Fitting an antibody to a basic loop of a LITAF domain-containing protein

A surface rich in lysine and arginine poses a double problem. These side chains end in charges that are costly to take out of water, yet their stems are hydrocarbon, and on a loop they lie among exposed backbone groups with hydrogen-bonding needs of their own. The target here, a bacterial LITAF domain-containing protein, presented such a surface to an antibody Fv.

Target sequence: MGLEVTATCQCGVNTRIMIGGGMANFMTTCFFPCFCERCHTVVQVNLLAKPNRCPQCKTTKVIPYDDPTLSEGAGKRTVANWNIEEKLGRELKLTDGNYKCPQCGRMTLRFAHSGLCWD

Starting design: VH: QVQLVQSGAEVKKPGASVKVSCKASGYTFTDNLIHWVRQAPGQGLEWVGWINPDKDDTFYAQKFRGRVTMTRDTSISTAYMELSRLRSDDTAVYYCAREVYNPITNSYYLDPWGRGTLVTVSS VL: QAVLTQPPSVSGAPGQRVTISCTGSSSVNLGDTKVHWYQQLPGTAPKLLIYEDNQRPSGVPDRFSGSKSGTSASLAITGLQAEDEADYYCQSMDDSTDETVFGGGTQLTVL

Predicted structure:
């Protein structure tokens, strides 16, 4: 069962992102938030689709938010965790810590579980 | 029915500019990118670039950067492509096409296409 | 040269099967990305024929099919008919430039 998170920043970013895949499609679908280097937005990317591309501007210059270069230390609680190590070679994890905002460049982006799940 | 209706043929002199229009109907104009593709007489398809009508964001093929400008007017669901400093080898049919994006595969294709606008640049 | 390579022409008699190849390059690895096909009848705009390697839009006869193996994609036309005489283009994206790319086109002649 997939889940939804919100990504928010004091600069005005407020985006909903689907995480993972549903029961019928988890073998082909793993949505995850990515930092788009070209359009400067938080975007939803299917990490199992090659190549990974920004859905808005099509660039391959996207960085998944589990990349350590996008976080400022460990958060205190896990917000989302998706175990897909068999397909991606890693477990995907987001915490309640601070992340790099693509719009303003500050470490002020925050993820929170929206309370919604999806199939 | 999704349709893209393009402006009529143009004849221009070298050094001039041309602005081609593409009016969309049958869908929400701001939901999809609009691509521009040209075809010189007897030649293949050559991609010019796209515009995102929602954000007024653009991306141009390297060959056209500095000479092409893509704009839109969301109040009339119309995209525009302007090509400046025309030369004889810019003679082509210029098509607009709607992007259909698949987030599962991270791929897109073009459906439908406008009928094309012939731009003739006579030296 | 073209980032996607197609034969410049193919021909066949009515009722025969023809195939049109589309081969990628180092920056357009067709094993990793989807290929789309367009038919352009003489004097008309291109029309989507096959999308995402092998999917047919509504209204395209099942005698048109697409396939992909390794870094090469193929469009097959069976039961060839006179109205299939057209130019055919494959399309994908270039990973190095993020640009849309078309193959050079294949002129199909029905003998």
């Amino acid at each position: 069962m997939g889940l939804e998170v919100t990504a928010t920043c004091q600069c005005g970013v407020n985006t909903r992102i689907m995480i993972g895949g549903g029961m019928a499609n988890f073998m082909t679908t793993c949505f995850f938030p990515c930092f788009c280097e070209r359009c400067h937005t938080v975007v939803q990317v299917n990490l199992l689709a090659k190549p990974n591309r920004c859905p808005q501007c099509k660039t391959t210059k996207v960085i998944p938010y589990d990349d350590p270069t996008l976080s400022e230390g460990a958060g205190k609680r896990t917000v989302a965790n998706w175990n897909i190590e068999e397909k991606l070679g890693r477990e995907l994890k987001l915490t309640d810590g601070n992340y790099k905002c693509p719009q303003c460049g500050r470490m002020t982006l925050r993820f929170a579980h929206s309370g919604l799940c999806w199939d | 029915q999704v349709q893209l209706v393009q402006s009529g043929a143009e004849v221009k002199k070298p050094g001039a500019s041309v602005k081609v229009s593409c009016k969309a109907s049958g869908y929400t104009f701001t939901d999809n990118l609009i691509h521009w593709v040209r075809q010189a007489p007897g030649q293949g398809l050559e991609w010019v670039g796209w515009i995102n009508p929602d954000k007024d964001d653009t991306f141009y093929a390297q060959k056209f950067r500095g000479r092409v400008t893509m704009t839109r007017d969301t109040s009339i669901s119309t995209a525009y492509m302007e090509l400046s400093r025309l030369r004889s080898d810019d003679t082509a049919v210029y098509y607009c096409a709607r992007e259909v994006y698949n987030p599962i595969t991270n791929s897109y294709y073009l459906d439908p296409w406008g009928r094309g606008t012939l731009v003739t640049v006579s030296s | 040269q073209a980032v996607l390579t197609q034969p410049p022409s193919v021909s066949g008699a009515p009722g025969q099967r023809v195939t049109i190849s589309c081969t990628g390059s180092s920056s357009v690895n067709l094993g990793d990305t989807k290929v789309h096909w367009y038919q352009q009848l003489p004097g008309t705009a291109p029309k989507l024929l096959i999308y995402e390697d092998n999917q047919r839009p509504s209204g395209v006869p099942d005698r048109f099919s697409g396939s992909k193996s390794g870094t090469s994609a193929s469009l097959a036309i069976t039961g060839l008919q006179a109205e299939d005489e057209a130019d055919y283009y494959c399309q994908s994206m270039d990973d190095s430039t993020d640009e849309t790319v078309f193959g050079g086109g294949t002129q199909l002649t029905v003998l």

However plausible they seem, all the structures and binding effects below were computed, not measured. Numbering runs sequentially along each chain rather than by an antibody scheme. Antibody residues are marked VH or VL, and unmarked residues belong to the target.

In the starting model, Lys58 formed a salt bridge with VH Glu99 and lay against VH Tyr101, VH Tyr108 and VL Met93. Arg53 paired with VL Asp95 and VL Asp98, while VH Trp50 rested on Cys57 and VH Ile104 on Phe31.

Following VH Tyr101→Phe, VH Asn106→Glu, VL Thr33→Asn and VL Met93→Ala, the first mutant was predicted to bind far less tightly than the starting design. It could not be placed reliably on the target, so only the old contacts offered clues. VH Asn106 had hydrogen-bonded to the backbone of Pro51, whose carbonyl needs a donor that glutamate lacks. Alanine was also probably too short to replace VL Met93 against Arg53 and Lys58. No single mutation could be blamed.

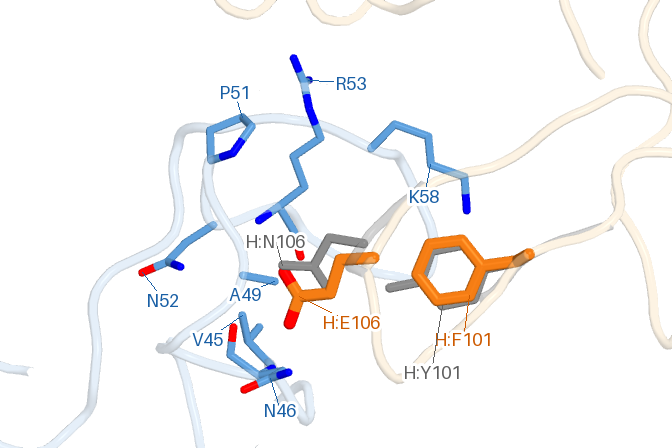
VH Asn106→Glu and VH Tyr101→Phe are laid onto the earlier pose near Pro51, Arg53 and Lys58, with old side chains gray, new ones orange and target residues blue. Throughout, dashed lines are the polar contacts of just the one model drawn; only those that persist from model to model count as bonds in the text.

The VH Asn52→Lys mutant's affinity was estimated to be higher than that of the starting design. The asparagine had made no lasting contact, whereas the lysine lay along Gln56 and hydrogen-bonded to it, displacing VH Lys55 as its partner. The longer reach probably explained the gain, and this became the best design so far.

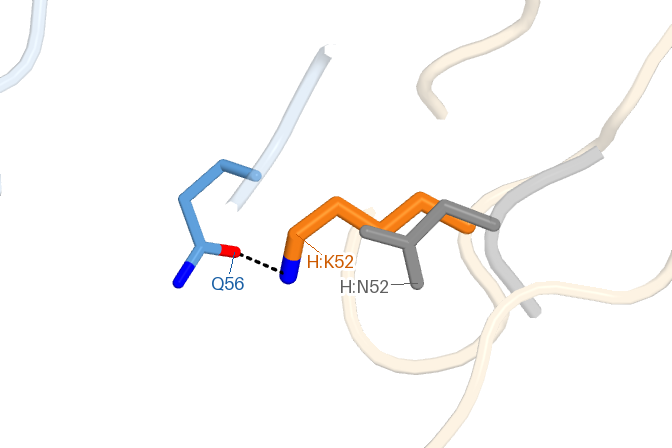
VH Asn52→Lys is shown beside Gln56.

Taken together, VH Leu33→Asp, VH Asp54→Glu, VH Tyr101→Phe and VH Leu110→Phe appeared to favor binding in the model, and all were carried forward. Where leucine had only grazed Gln56 and Lys58, VH Asp33 formed a salt bridge with Lys58, which now also met VH Trp50. VH Phe101 kept Pro55 but lost Lys58, VH Glu54 brushed Gln56, and VH Phe110 stayed off the target. VH Lys52 shifted its hydrogen bond to the Gln56 backbone, close to the like charge of Lys58. The salt bridge was the likeliest benefit, though it was not introduced alone.

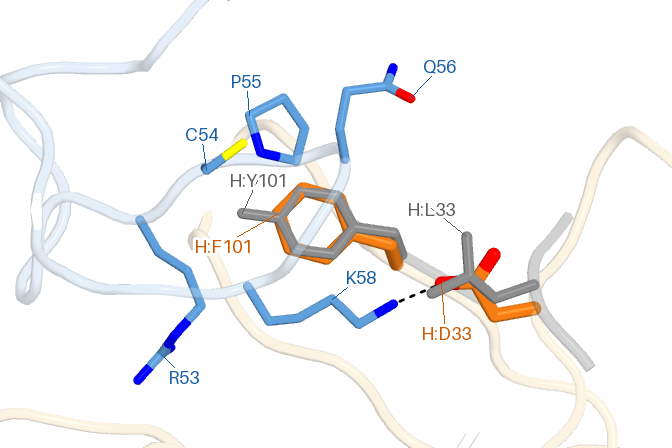
VH Tyr101→Phe and VH Leu33→Asp are shown with Pro55, Gln56 and Lys58.

With VH Lys55→Ile, VH Asn106→Gln, VL Thr33→Asn and VL Asp95→Asn, the antibody was expected to bind about as tightly as the best design so far, and the set was not kept. VH Gln106 still hydrogen-bonded to the backbone at Asn46 and Pro51, though not at Ala49. VL Asn95 traded the salt bridge with Arg53 for a hydrogen bond and added contact with Thr60. The other two positions remained peripheral. Neutral amides seemed acceptable here, although gains and losses may have cancelled.

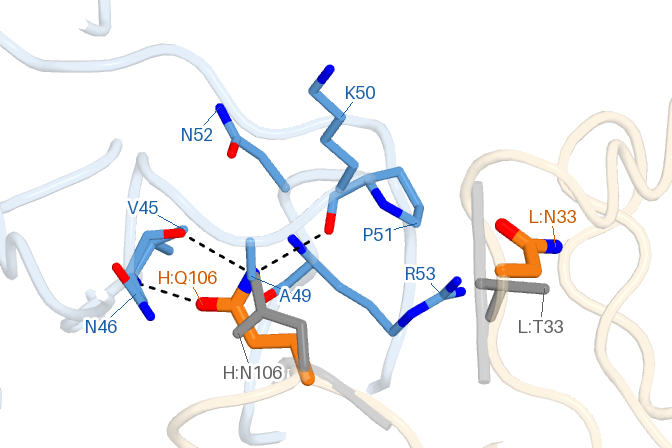
VH Asn106→Gln and VL Thr33→Asn are shown near Asn46, Ala49, Lys50 and Pro51.

For the mutant carrying VH Trp50→Gln and VH Ile104→Met, estimated affinity was lower than that of the best design so far. The broad indole had covered Cys57 and Lys58, but glutamine scarcely reached Lys58. Arg38 also lost its bonds to VH Asp57 and VH Thr58, pairing with VL Asp98 instead. Methionine kept the isoleucine's contacts and added Asn25 and Thr29, so the missing ring was the more likely cause.

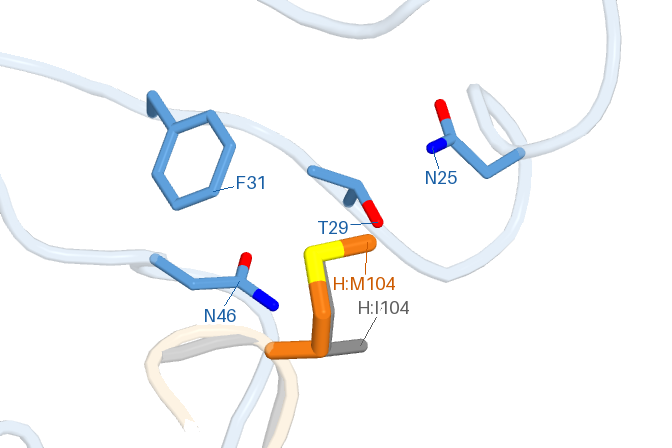
VH Ile104→Met is shown among Asn25, Thr29, Phe31 and Asn46.

As a group, VH Lys52→Ser, VH Ile104→Leu, VL Met93→Glu and VL Asp98→His were predicted to disfavor binding strongly. No trustworthy complex emerged. The original residues had engaged Gln56, Phe31, Arg53, Lys58 and Thr59, so several parts of the interface may have been disturbed at once.

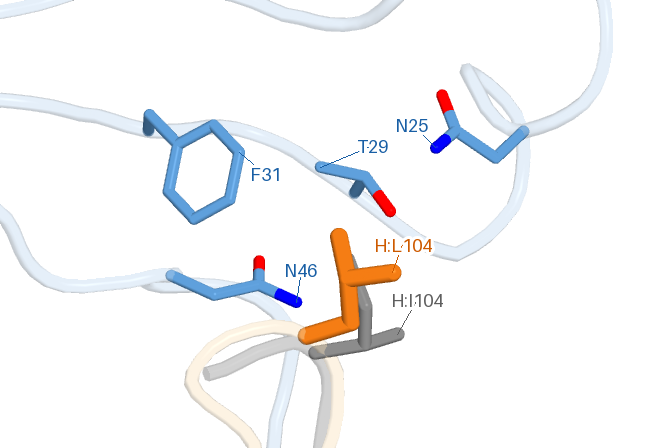
VH Ile104→Leu is shown near Phe31 and Asn46.

After VH Asn106→Asp and VL Asp98→Asn, the antibody was predicted to bind far less tightly than the best design so far. VL Asn98 preserved the contacts with Thr59. VH Asp106 stayed against Ala49 and bonded to the Arg53 backbone, but lost the hydrogen bonds to the backbone of Asn46, Ala49 and Pro51. Aspartate matches asparagine in shape but has no side-chain NH₂ to offer carbonyls, which plausibly contributed.

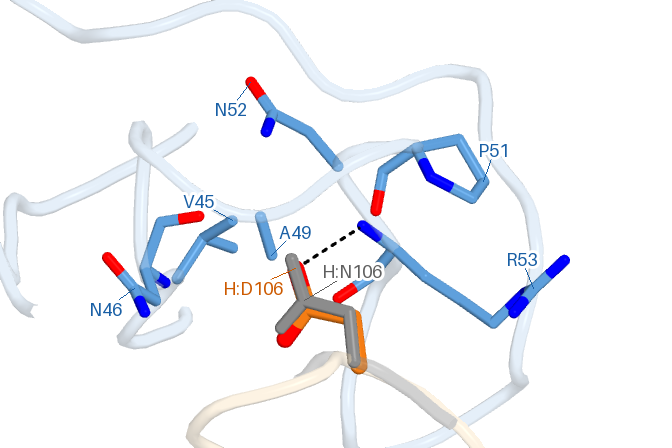
VH Asn106→Asp is shown with Asn46, Ala49, Pro51 and Arg53.

The VH Asp33→Glu mutant's computed affinity fell below that of the best design so far. The salt bridge with Lys58 survived, and VH Phe101 gained contact with that lysine, but VH Trp50 lost it, and VH Lys52 lost its bond to the Gln56 backbone. The extra methylene apparently preserved the charge pair at the expense of its neighbors.

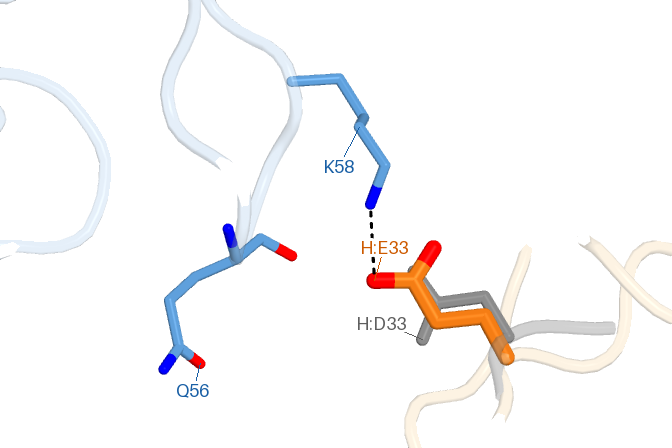
VH Asp33→Glu is shown beside Gln56 and Lys58.

In combination, VH Asp33→Ile, VH Asp57→Glu, VH Ile104→Thr and VH Asn106→Arg appeared to disfavor binding greatly in the calculation. Without a dependable pose, the reasons remained conjecture. Isoleucine could not pair with the charge of Lys58, and arginine would have brought bulk and positive charge close to Arg53.

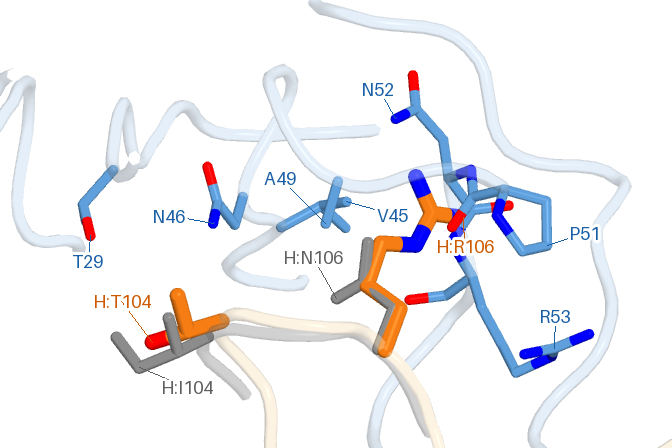
VH Asn106→Arg and VH Ile104→Thr are laid onto the earlier pose near Thr29, Asn46, Pro51 and Arg53.

Following VL Met93→Thr and VL Asp95→Asn, the antibody was predicted to bind more tightly, and it became the best design so far. Threonine gave up the methionine's contact with Lys58 but stayed against Arg53 and hydrogen-bonded to it. Asparagine replaced the Arg53 salt bridge with a hydrogen bond, settled against Pro51 and Thr60, and made a backbone hydrogen bond with Thr60. VH Phe101 now touched Arg53 and Lys58, and VH Trp50 reached Arg38. Closer fit seemed to compensate for the lost charge pair. VL Asn95 had earlier appeared in a neutral set, which hinted at a role for the threonine without isolating it.

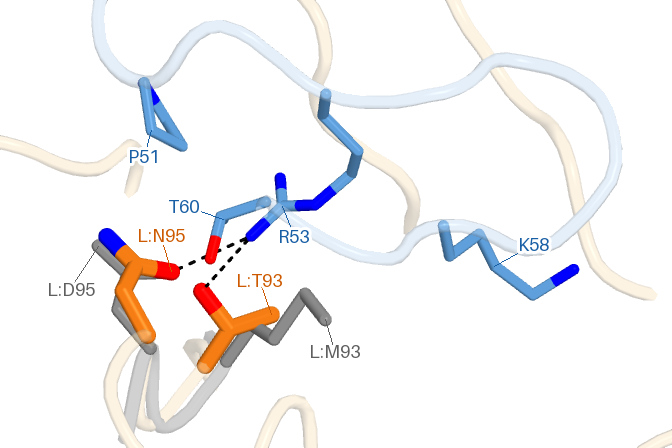
VL Asp95→Asn and VL Met93→Thr are shown with Pro51, Arg53, Lys58 and Thr60.

The mutant with VH Asp56→Gly and VH Phe101→Met had a lower estimated affinity than the best design so far. The ring had spanned Arg53, Pro55 and Lys58, while methionine reached only Pro55. VH position 56 made no steady contact in either form, but glycine may have loosened its loop, since neighboring VH Asp57 and VH Thr58 let go of Arg38. Either mutation could have mattered.

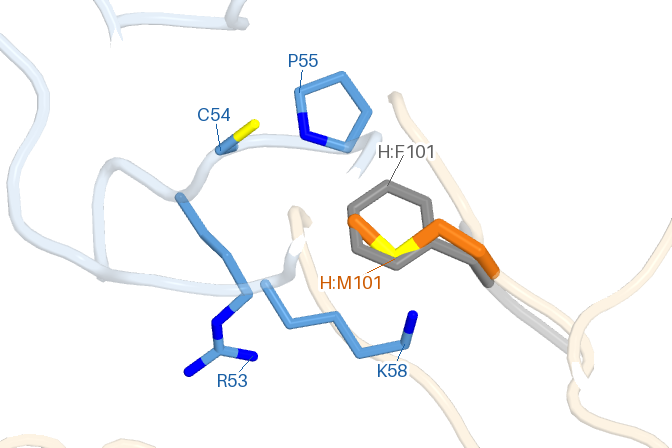
VH Phe101→Met is shown near Arg53, Pro55 and Lys58.

Taken on its own, VL Gly31→Asp appeared neutral for predicted binding and was not kept. Both residues merely skirted Lys50. An acid near a lysine seemingly added little when no salt bridge formed.

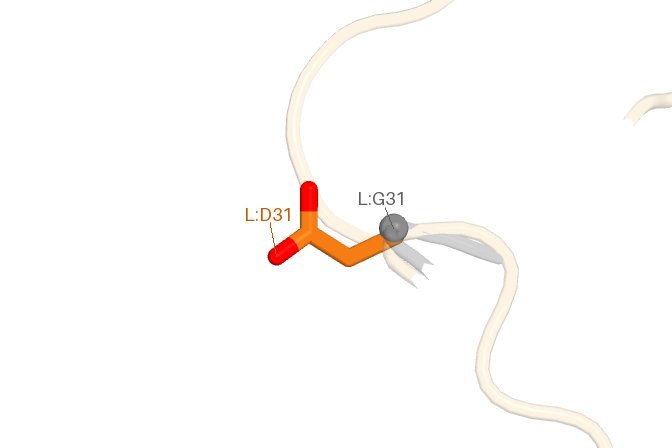
VL Gly31→Asp is shown with no target residue close enough to be drawn.

With VH Asn106→Asp alone, the antibody was expected to bind less tightly than the best design so far. The hydrogen bonds to the backbone of Asn46, Ala49 and Pro51 vanished again, and VH Phe101 lost Arg53. This supported the need for a donor here. The penalty was smaller than when VL Asp98→Asn accompanied it, but the parent designs also differed.

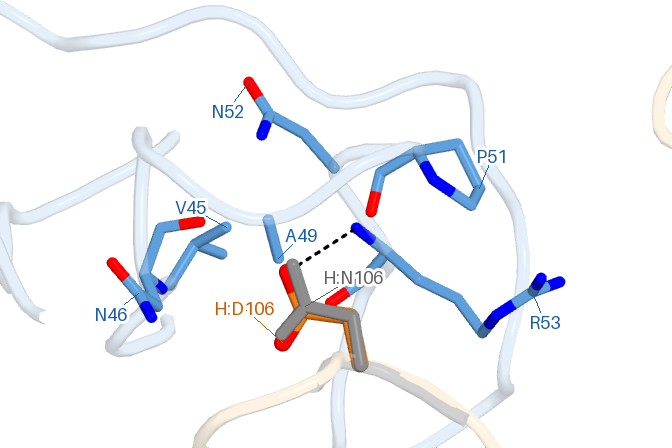
VH Asn106→Asp is shown beside Asn46, Ala49, Pro51 and Arg53.

The mutant combining VH Phe101→Tyr, VH Ile104→Val, VH Asn106→Gln and VL Thr93→Met was estimated to have lower affinity than the best design so far. Tyrosine kept only Pro55, the shorter valine lost Phe31, glutamine lost the bond to the Ala49 backbone, and methionine no longer hydrogen-bonded to Arg53. These modest losses may have added up.

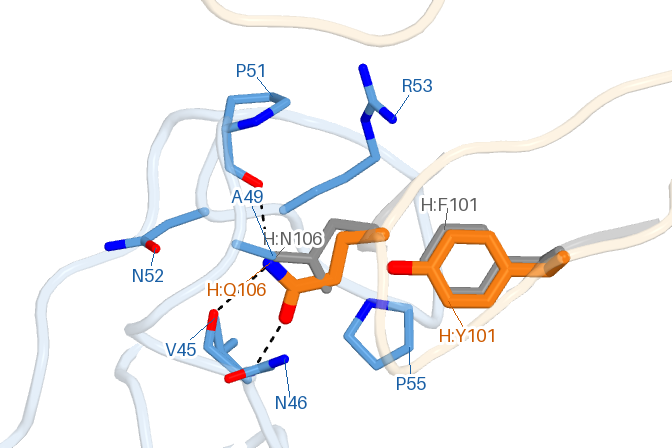
VH Asn106→Gln and VH Phe101→Tyr are shown near Asn46, Ala49, Arg53 and Pro55.

The best design overall carried VH Leu33→Asp, VH Asn52→Lys, VH Asp54→Glu, VH Tyr101→Phe, VH Leu110→Phe, VL Met93→Thr and VL Asp95→Asn. It was predicted to bind far better than the starting design, with a confidently modelled interface.

Final design: VH: QVQLVQSGAEVKKPGASVKVSCKASGYTFTDNDIHWVRQAPGQGLEWVGWIKPEKDDTFYAQKFRGRVTMTRDTSISTAYMELSRLRSDDTAVYYCAREVFNPITNSYYFDPWGRGTLVTVSS VL: QAVLTQPPSVSGAPGQRVTISCTGSSSVNLGDTKVHWYQQLPGTAPKLLIYEDNQRPSGVPDRFSGSKSGTSASLAITGLQAEDEADYYCQSTDNSTDETVFGGGTQLTVL

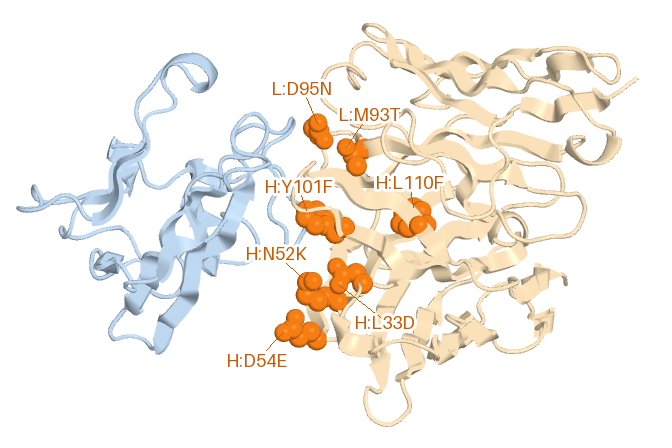
The final complex is shown with the target pale blue, the antibody pale orange and the side chains that differ from the start as orange spheres.

The predictions favored surrounding Lys58 with both acids and rings: VH Asp33 and VH Glu99 for its charge, and VH Trp50, VH Phe101 and VH Tyr108 for packing. At Arg53 they favored the compact, neutral hydrogen-bonding pair of VL Thr93 and VL Asn95. They also favored the reach of VH Lys52 toward Gln56 and an amide donor, VH Asn106, against the target backbone. VH Ile104 covered Phe31, while VH Asp57, VL Asp32 and VL Asp98 paired with Arg38, Lys50 and Lys61, respectively.

The clearest things to avoid were aspartate at VH position 106 and the longer acid at VH position 33. Evidence from combined mutations also argued against removing the rings at VH positions 50 and 101. Basic as this site was, the predictions favored an added acid only where its length and placement suited a particular partner.